Designing a nanobody interface on a GIY-YIG nuclease family protein

The chemical problem at this site is a mixed surface. A greasy helical patch (P94, L95, A98, I99) lies beside charged helix residues (D102, K105), strand residues (N17, Y19, Y88, T89) and loops whose backbone offers hydrogen-bonding groups (around V90, L91 and S92). A binder has to fill the greasy patch while satisfying its polar rim. The target is a bacterial GIY-YIG nuclease family protein, and the binder is a nanobody. Structures and binding effects here are all computed from models; no experiment has tested them.

The target sequence is: MGDLAERTVRLAGNSGNRYEFALYPLEHRFVHTRDAVYVVGRLNQREAGEADFEPLFVSQTGLLAERINEHRRNGCFNADEATHVGVYTVLSEPLRIAIVNDLIKRHAPRCPGLERCGACRFA

The starting nanobody is: QVQLQESGGGLVQPGGSLRLSCAASGRTLSNYIASWFRQAPGKEREFVAVAFSSSASLFYADSVQGRFTVSRDDAKNTVYLQMNSLKPEDTAVYYCAIDDVSPSYDSELYWGQGTQVTVSA

Residues are numbered sequentially along each chain, not by an antibody scheme. In the starting model, the binder's framework residues F37 and F47 cover the target's P94, L95 and A98, while framework D62 forms a salt bridge with the target's K105. From CDR2, V50 meets L95, F52 and S57 meet N17, and F59 reaches S15, A98 and D102. From CDR3, D99 and L109 sit at L91, and Y105 lies against H32. Each step below is compared with the incumbent, the best design so far.

The first step changes F59P in CDR2 with P103L and Y105F in CDR3. The variant underperforms the start by a wide margin in silico, and the start remains the incumbent. F59 had rested against the target's S15, A98 and D102, and Y105 against H32; the variant has no reliably placed interface to compare. Proline lacks the aromatic bulk of F59, which may contribute, but the three changes cannot be separated.

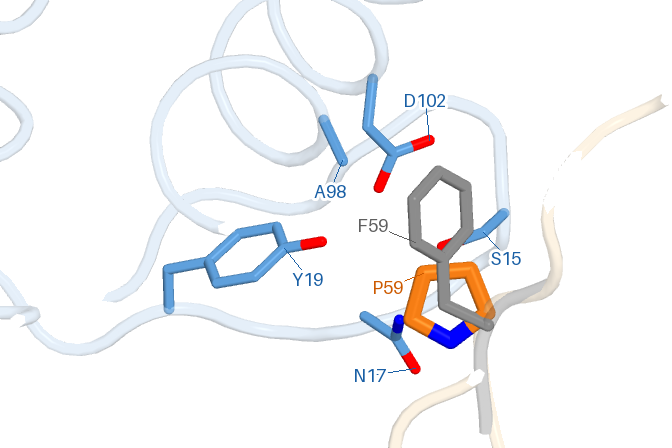
F59P, with the variant laid onto the earlier pose, near target S15, N17, Y19, A98 and D102; the old side chain is gray, the new one orange and the target's residues blue. The close-ups each come from a single predicted structure, whose polar contacts are dashed; the description keeps to bonds found in a majority of the models.

The next step combines L58K in CDR2 with D99E and S104T in CDR3. It far outperforms the incumbent in silico and replaces it. D99 had bonded to the backbone of the target's L91; E99 bonds to the backbone of both L91 and S92 and also touches V90. Glutamate keeps the negative charge on a longer side chain, which probably helps it reach both. At 58, the binder's own backbone now bonds to N17, whereas T104 makes no steady contact. The gain belongs to the set.

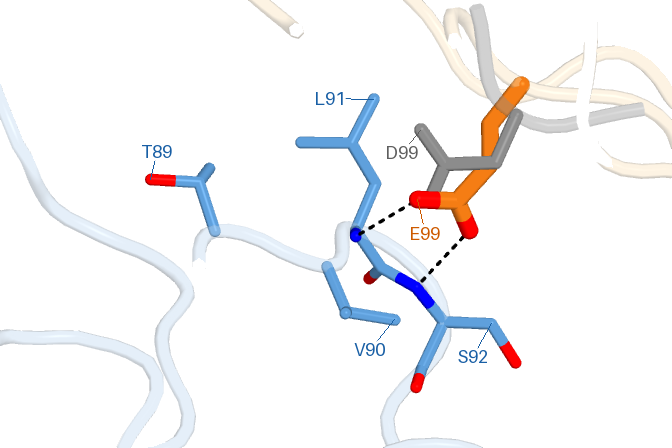
D99E, near target T89, V90, L91 and S92.

From this new incumbent, S57P in CDR2 is paired with P103D in CDR3. The pair performs level with the incumbent in silico and is not carried forward. S57 had hydrogen-bonded to the target's N17; P57 still meets N17, through its backbone and by packing. P103 had lain against T89 and L91, while D103 only grazes R34 and T89. The retained N17 contact may offset the weaker one at 103.

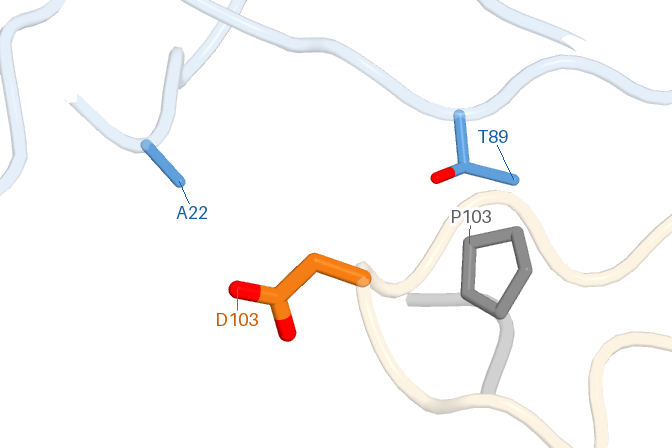
P103D, with the old binder laid onto the new pose, near target A22 and T89.

Another step joins S57Q in CDR2 to P103T and E108Y in CDR3. It underperforms in silico, so the incumbent stays. Q57 trades the hydrogen bond with the target's N17 for packing on N17 and R18 and a bond to R18's backbone. T103 loses P103's contacts with T89 and L91, and Y108 touches L91 as lightly as E108 did. These contacts do not clearly explain the drop, nor do they show which change causes it.

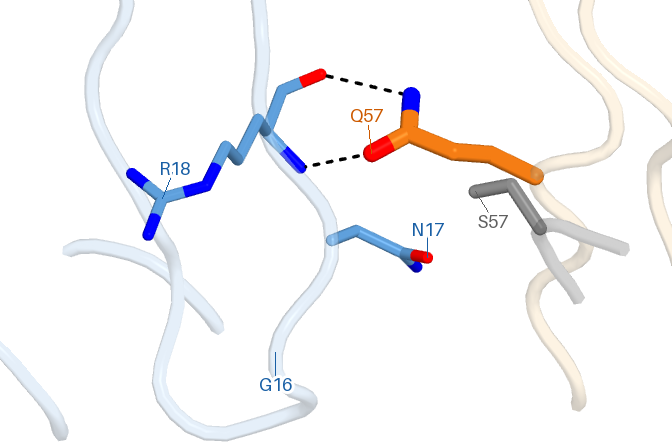
S57Q, near target G16, N17 and R18.

Then F52Y in CDR2 is tried with Y105A in CDR3. In silico the result is indistinguishable from the incumbent, which is kept. F52 packs against the target's Y19 and I99; Y52 spreads light contacts over N17, Y19, Y88, L95 and I99. A105 abandons H32. Tyrosine preserves the aromatic ring at 52, which may be why that change is tolerated.

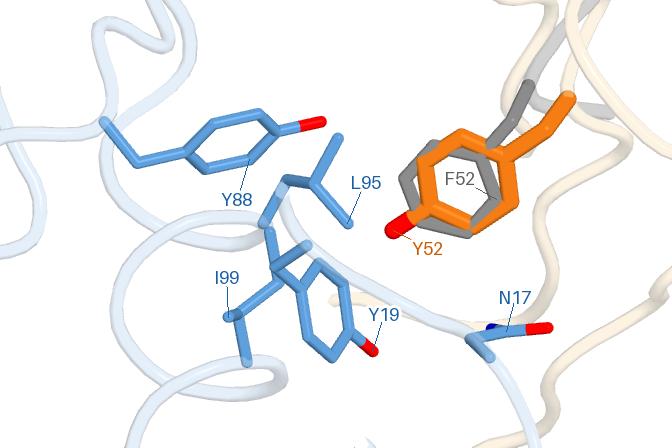
F52Y, near target N17, Y19, Y88, L95 and I99.

S35R in CDR1 and S107Q in CDR3 come next. The pair underperforms severely in silico and is dropped. S35 had only brushed the target's L95, and S107 only L91; the variant's placement is too uncertain to show what replaces them. Arginine is much larger than serine and charged, so it may be hard to accommodate beside L95, though Q107 could also contribute.

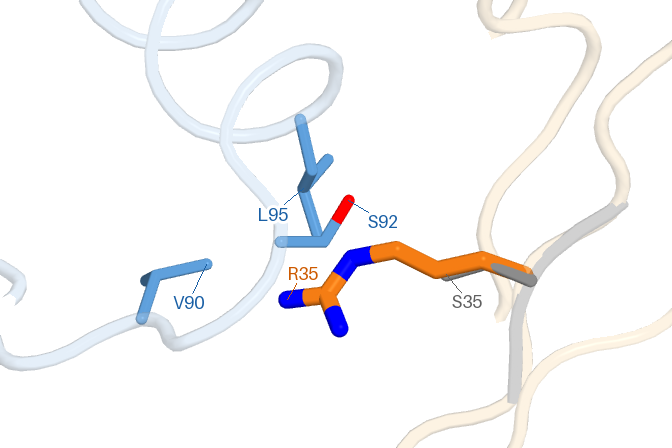
S35R, with the variant laid onto the earlier pose, near target V90, S92 and L95.

V50F in CDR2 is now combined with P103L in CDR3. This variant also falls far short of the incumbent in silico, and the incumbent stands. F50 still meets the target's L95, as V50 did, but the binder shifts: F47 loses L95 and A98, D62 loses its salt bridge with K105, and L103 has no steady contact. The larger side chain at 50 may crowd the site, although P103L is not ruled out.

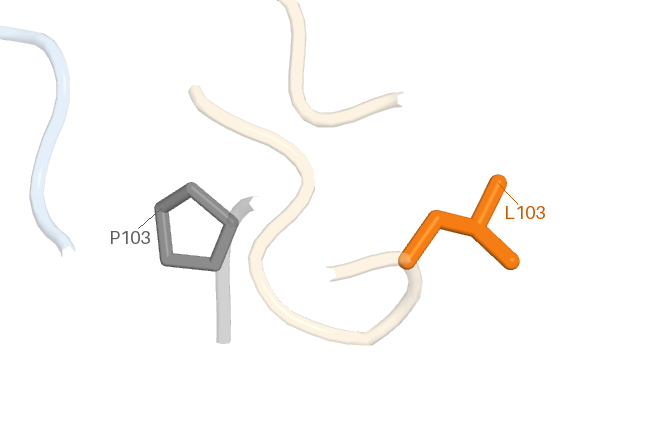
P103L, with the old binder laid onto the new pose; no target residue is close enough to be drawn.

The following step restores leucine at 58 in CDR2, K58L, and adds E99M in CDR3. It underperforms by a large margin in silico, leaving the incumbent in place. L58 loses the backbone bond to the target's N17. E99 had bonded to the backbone of L91 and S92; M99 instead packs on V90 and L95 in a different pose. Methionine has no charged group to replace glutamate's bonds, a likely part of the loss.

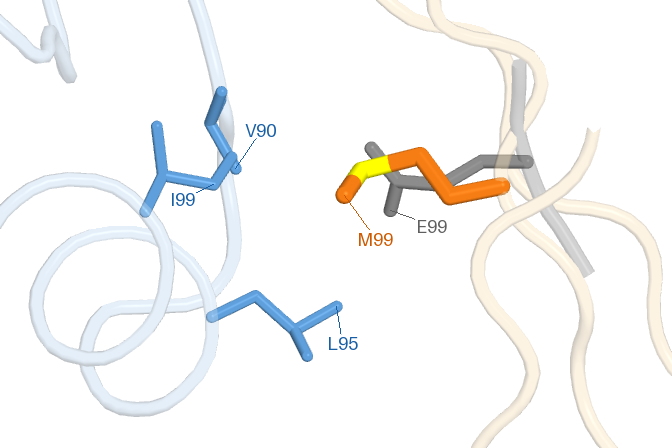
E99M, with the old binder laid onto the new pose, near target V90, L95 and I99.

F59W in CDR2 is tested alongside E99R and Y105K in CDR3. In silico the trio far underperforms, and it is rejected. The incumbent's F59 meets the target's S15, A98 and D102, E99 bonds to the L91 and S92 backbone, and Y105 touches H32; no dependable pose shows what the new residues do. Arginine reverses glutamate's charge, which may forfeit its bonding role, but the larger W59 is equally suspect.

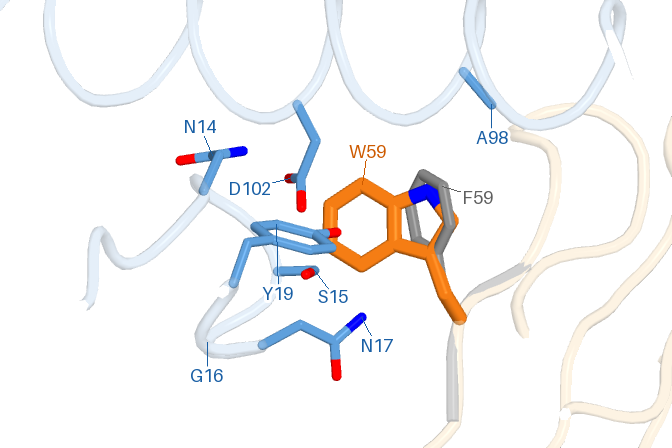
F59W, with the variant laid onto the earlier pose, near target N14, S15, G16, N17, Y19, A98 and D102.

F52Y returns in CDR2, this time with Y105S in CDR3. The outcome is again level with the incumbent in silico, so nothing is carried forward. Y52 now packs on the target's N17 rather than on Y19 and I99, and S105 gives up H32. An aromatic ring at 52 again appears sufficient, whether or not it carries a hydroxyl.

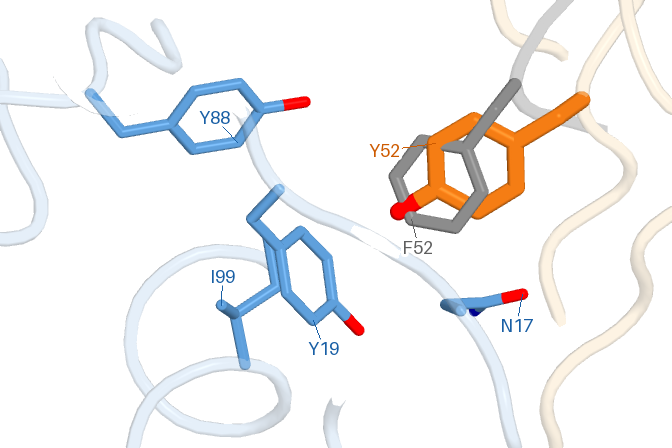
F52Y, near target N17, Y19, Y88 and I99.

Two CDR2 changes follow, V50I and K58L. Together they far underperform the incumbent in silico, and it remains. I50 keeps V50's contact with the target's L95, but L58 again lacks the backbone bond to N17. Losing that bond is a plausible cause, though the lysine side chain can affect it only indirectly, and the slightly larger I50 may matter too.

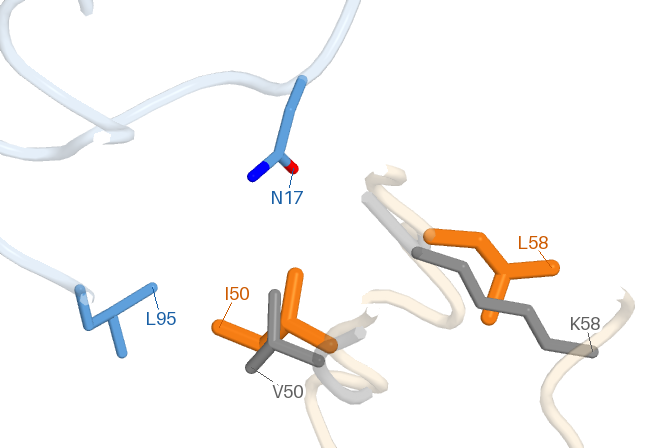
V50I and K58L, near target N17 and L95.

In CDR3, S107G and L109K are introduced together. The pair underperforms heavily in silico and is discarded. G107 touches the target's L91 as faintly as S107 did. L109 had packed on L91 and S92, whereas K109 keeps only S92, and P103 loses T89 and L91. Placing a charge where leucine met leucine is probably unfavorable, but G107 may share the blame.

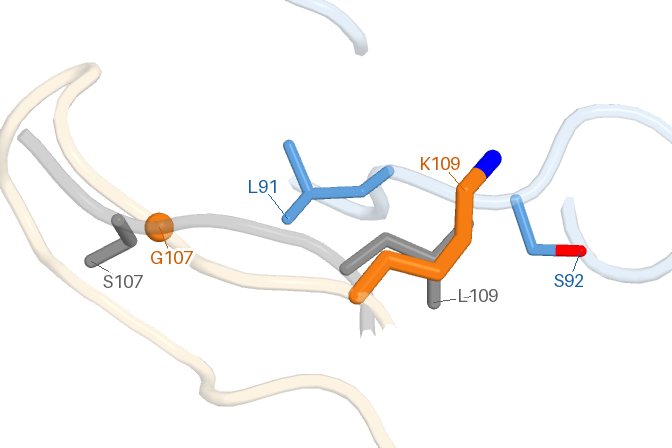
L109K and S107G, near target L91 and S92.

The next set is S57L and F59E in CDR2 with Y105F in CDR3. It falls far below the incumbent in silico, and the incumbent is retained. L57 swaps a hydrogen bond to the target's N17 for packing on G16 and N17, while F105 keeps contact with H32. F59 had covered S15, A98 and D102; E59 bonds to S15 but sits near D102, where like charges probably repel.

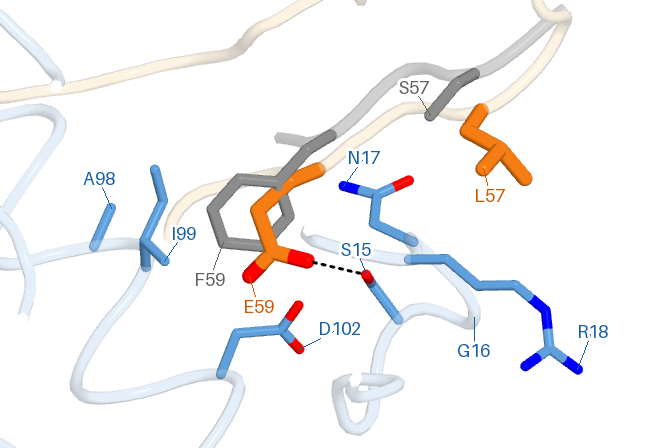
F59E and S57L, near target S15, G16, N17, R18, A98, I99 and D102.

I33K in CDR1 is paired with S107T in CDR3. It neither outperforms nor underperforms the incumbent in silico, which is kept. K33 touches the target's Y88, T89 and L95 as lightly as I33 touched Y88 and L95. T107 packs on L91, where S107 only grazed it, but P103 loses T89 and L91. Those CDR3 contacts may roughly cancel.

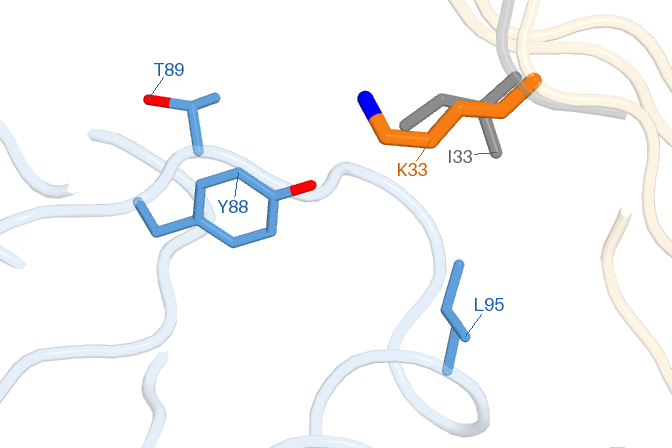
I33K, near target Y88, T89 and L95.

S57Y in CDR2 is then combined with Y105K and L109N in CDR3. The set matches the incumbent in silico, without displacing it. Y57 replaces a hydrogen bond to the target's N17 with packing on G16 and N17. K105 loses H32, and N109 keeps L91 but not S92. Asparagine is polar but uncharged, which may make it easier to accept at 109 than lysine.

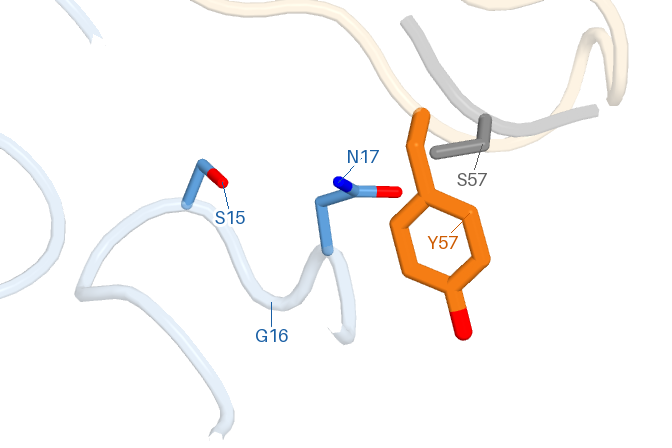
S57Y, near target S15, G16 and N17.

S57A in CDR2 is tried with E99L and Y105H in CDR3. The variant far underperforms in silico, and the incumbent holds. A57 loses the target's N17, H105 loses H32, and L99 keeps V90 but none of E99's bonds to L91 and S92. The pose also shifts, costing F47 its contacts with L95 and A98. Leucine cannot replace glutamate's hydrogen bonds, a probable but not isolated cause.

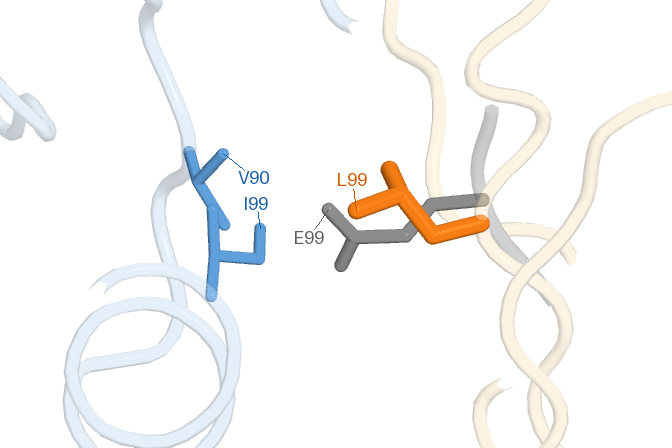
E99L, with the old binder laid onto the new pose, near target V90 and I99.

S55P in CDR2 and S107N in CDR3 are changed together. The pair outperforms the incumbent in silico and becomes the new incumbent. Neither S55 nor P55 has a steady target contact. S107 had only skimmed L91, while N107 packs on the target's T89 and L91, and E99 gains a bond to S92. Asparagine's larger polar side chain may fill this spot better than serine, even though P103 loses its own contacts there; P55 could still contribute.

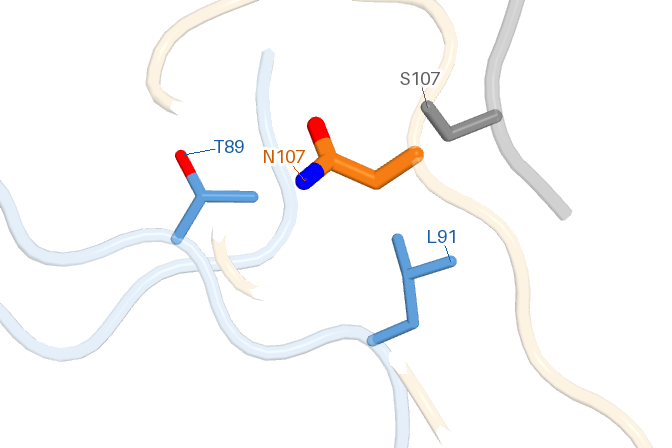
S107N, near target T89 and L91.

On this new incumbent, S102T and Y105G are made in CDR3. The result is on a par with it in silico, and the changes are not adopted. T102 grazes the target's T89 just as S102 did. Y105 had bonded to D3 and touched H32, and G105 loses all of this. Those contacts at the edge apparently add little to the predicted binding.

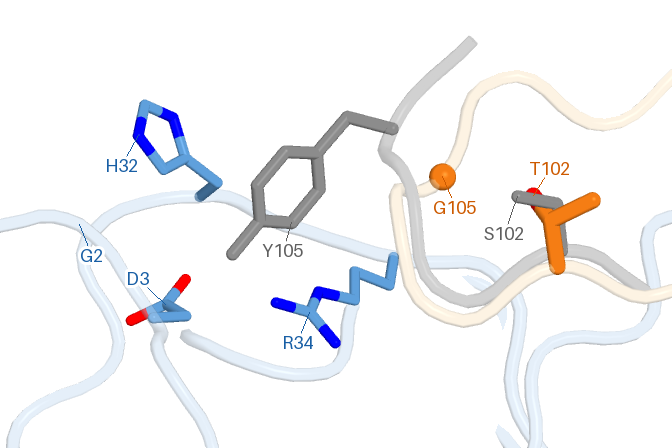
Y105G and S102T, near target G2, D3, H32 and R34.

The best design overall is therefore the one carrying L58K, D99E, S104T, S55P and S107N. It far outperforms the start in silico, with moderate confidence in its modeled interface.

The final nanobody is: QVQLQESGGGLVQPGGSLRLSCAASGRTLSNYIASWFRQAPGKEREFVAVAFSSPASKFYADSVQGRFTVSRDDAKNTVYLQMNSLKPEDTAVYYCAIEDVSPTYDNELYWGQGTQVTVSA

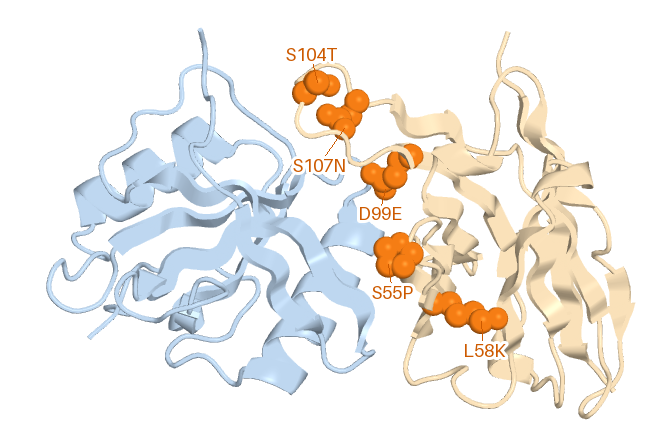
The whole final complex, with the target pale blue, the binder pale orange, and the side chains that differ from the start shown as orange spheres.

The predictions favor a binder that covers the target's greasy helix with nonpolar side chains and meets its polar rim with well-placed hydrogen bonds. F37 and F47 cover P94 and L95, and D62 pairs with K105; these three are never varied, so their importance rests on modeled contacts alone. V50 seems to need a compact nonpolar side chain, since both larger replacements fail, though always with other changes. Position 52 accepts phenylalanine or tyrosine. F59 looks important: proline, tryptophan and glutamate all appear in failing sets, and a negative charge near D102 is best avoided.

In CDR3, glutamate at 99 is favored for its bonds around L91 and S92; methionine, arginine and leucine all accompany large losses. Asparagine at 107 is promising, and threonine is tolerated. Position 109 suits leucine and can accept asparagine, but lysine is a risk. In CDR2, lysine at 58 is preferable to leucine, which coincides with a lost backbone bond to N17 in both reversals. Position 57 is less clear, as proline and tyrosine are tolerated while glutamine, leucine and alanine occur in weaker sets. Y105 is the freest contact position, since alanine, serine, lysine and glycine all appear in sets that hold level. Leucine at 103 and arginine at 35 are best avoided, with the caution that neither was tested alone.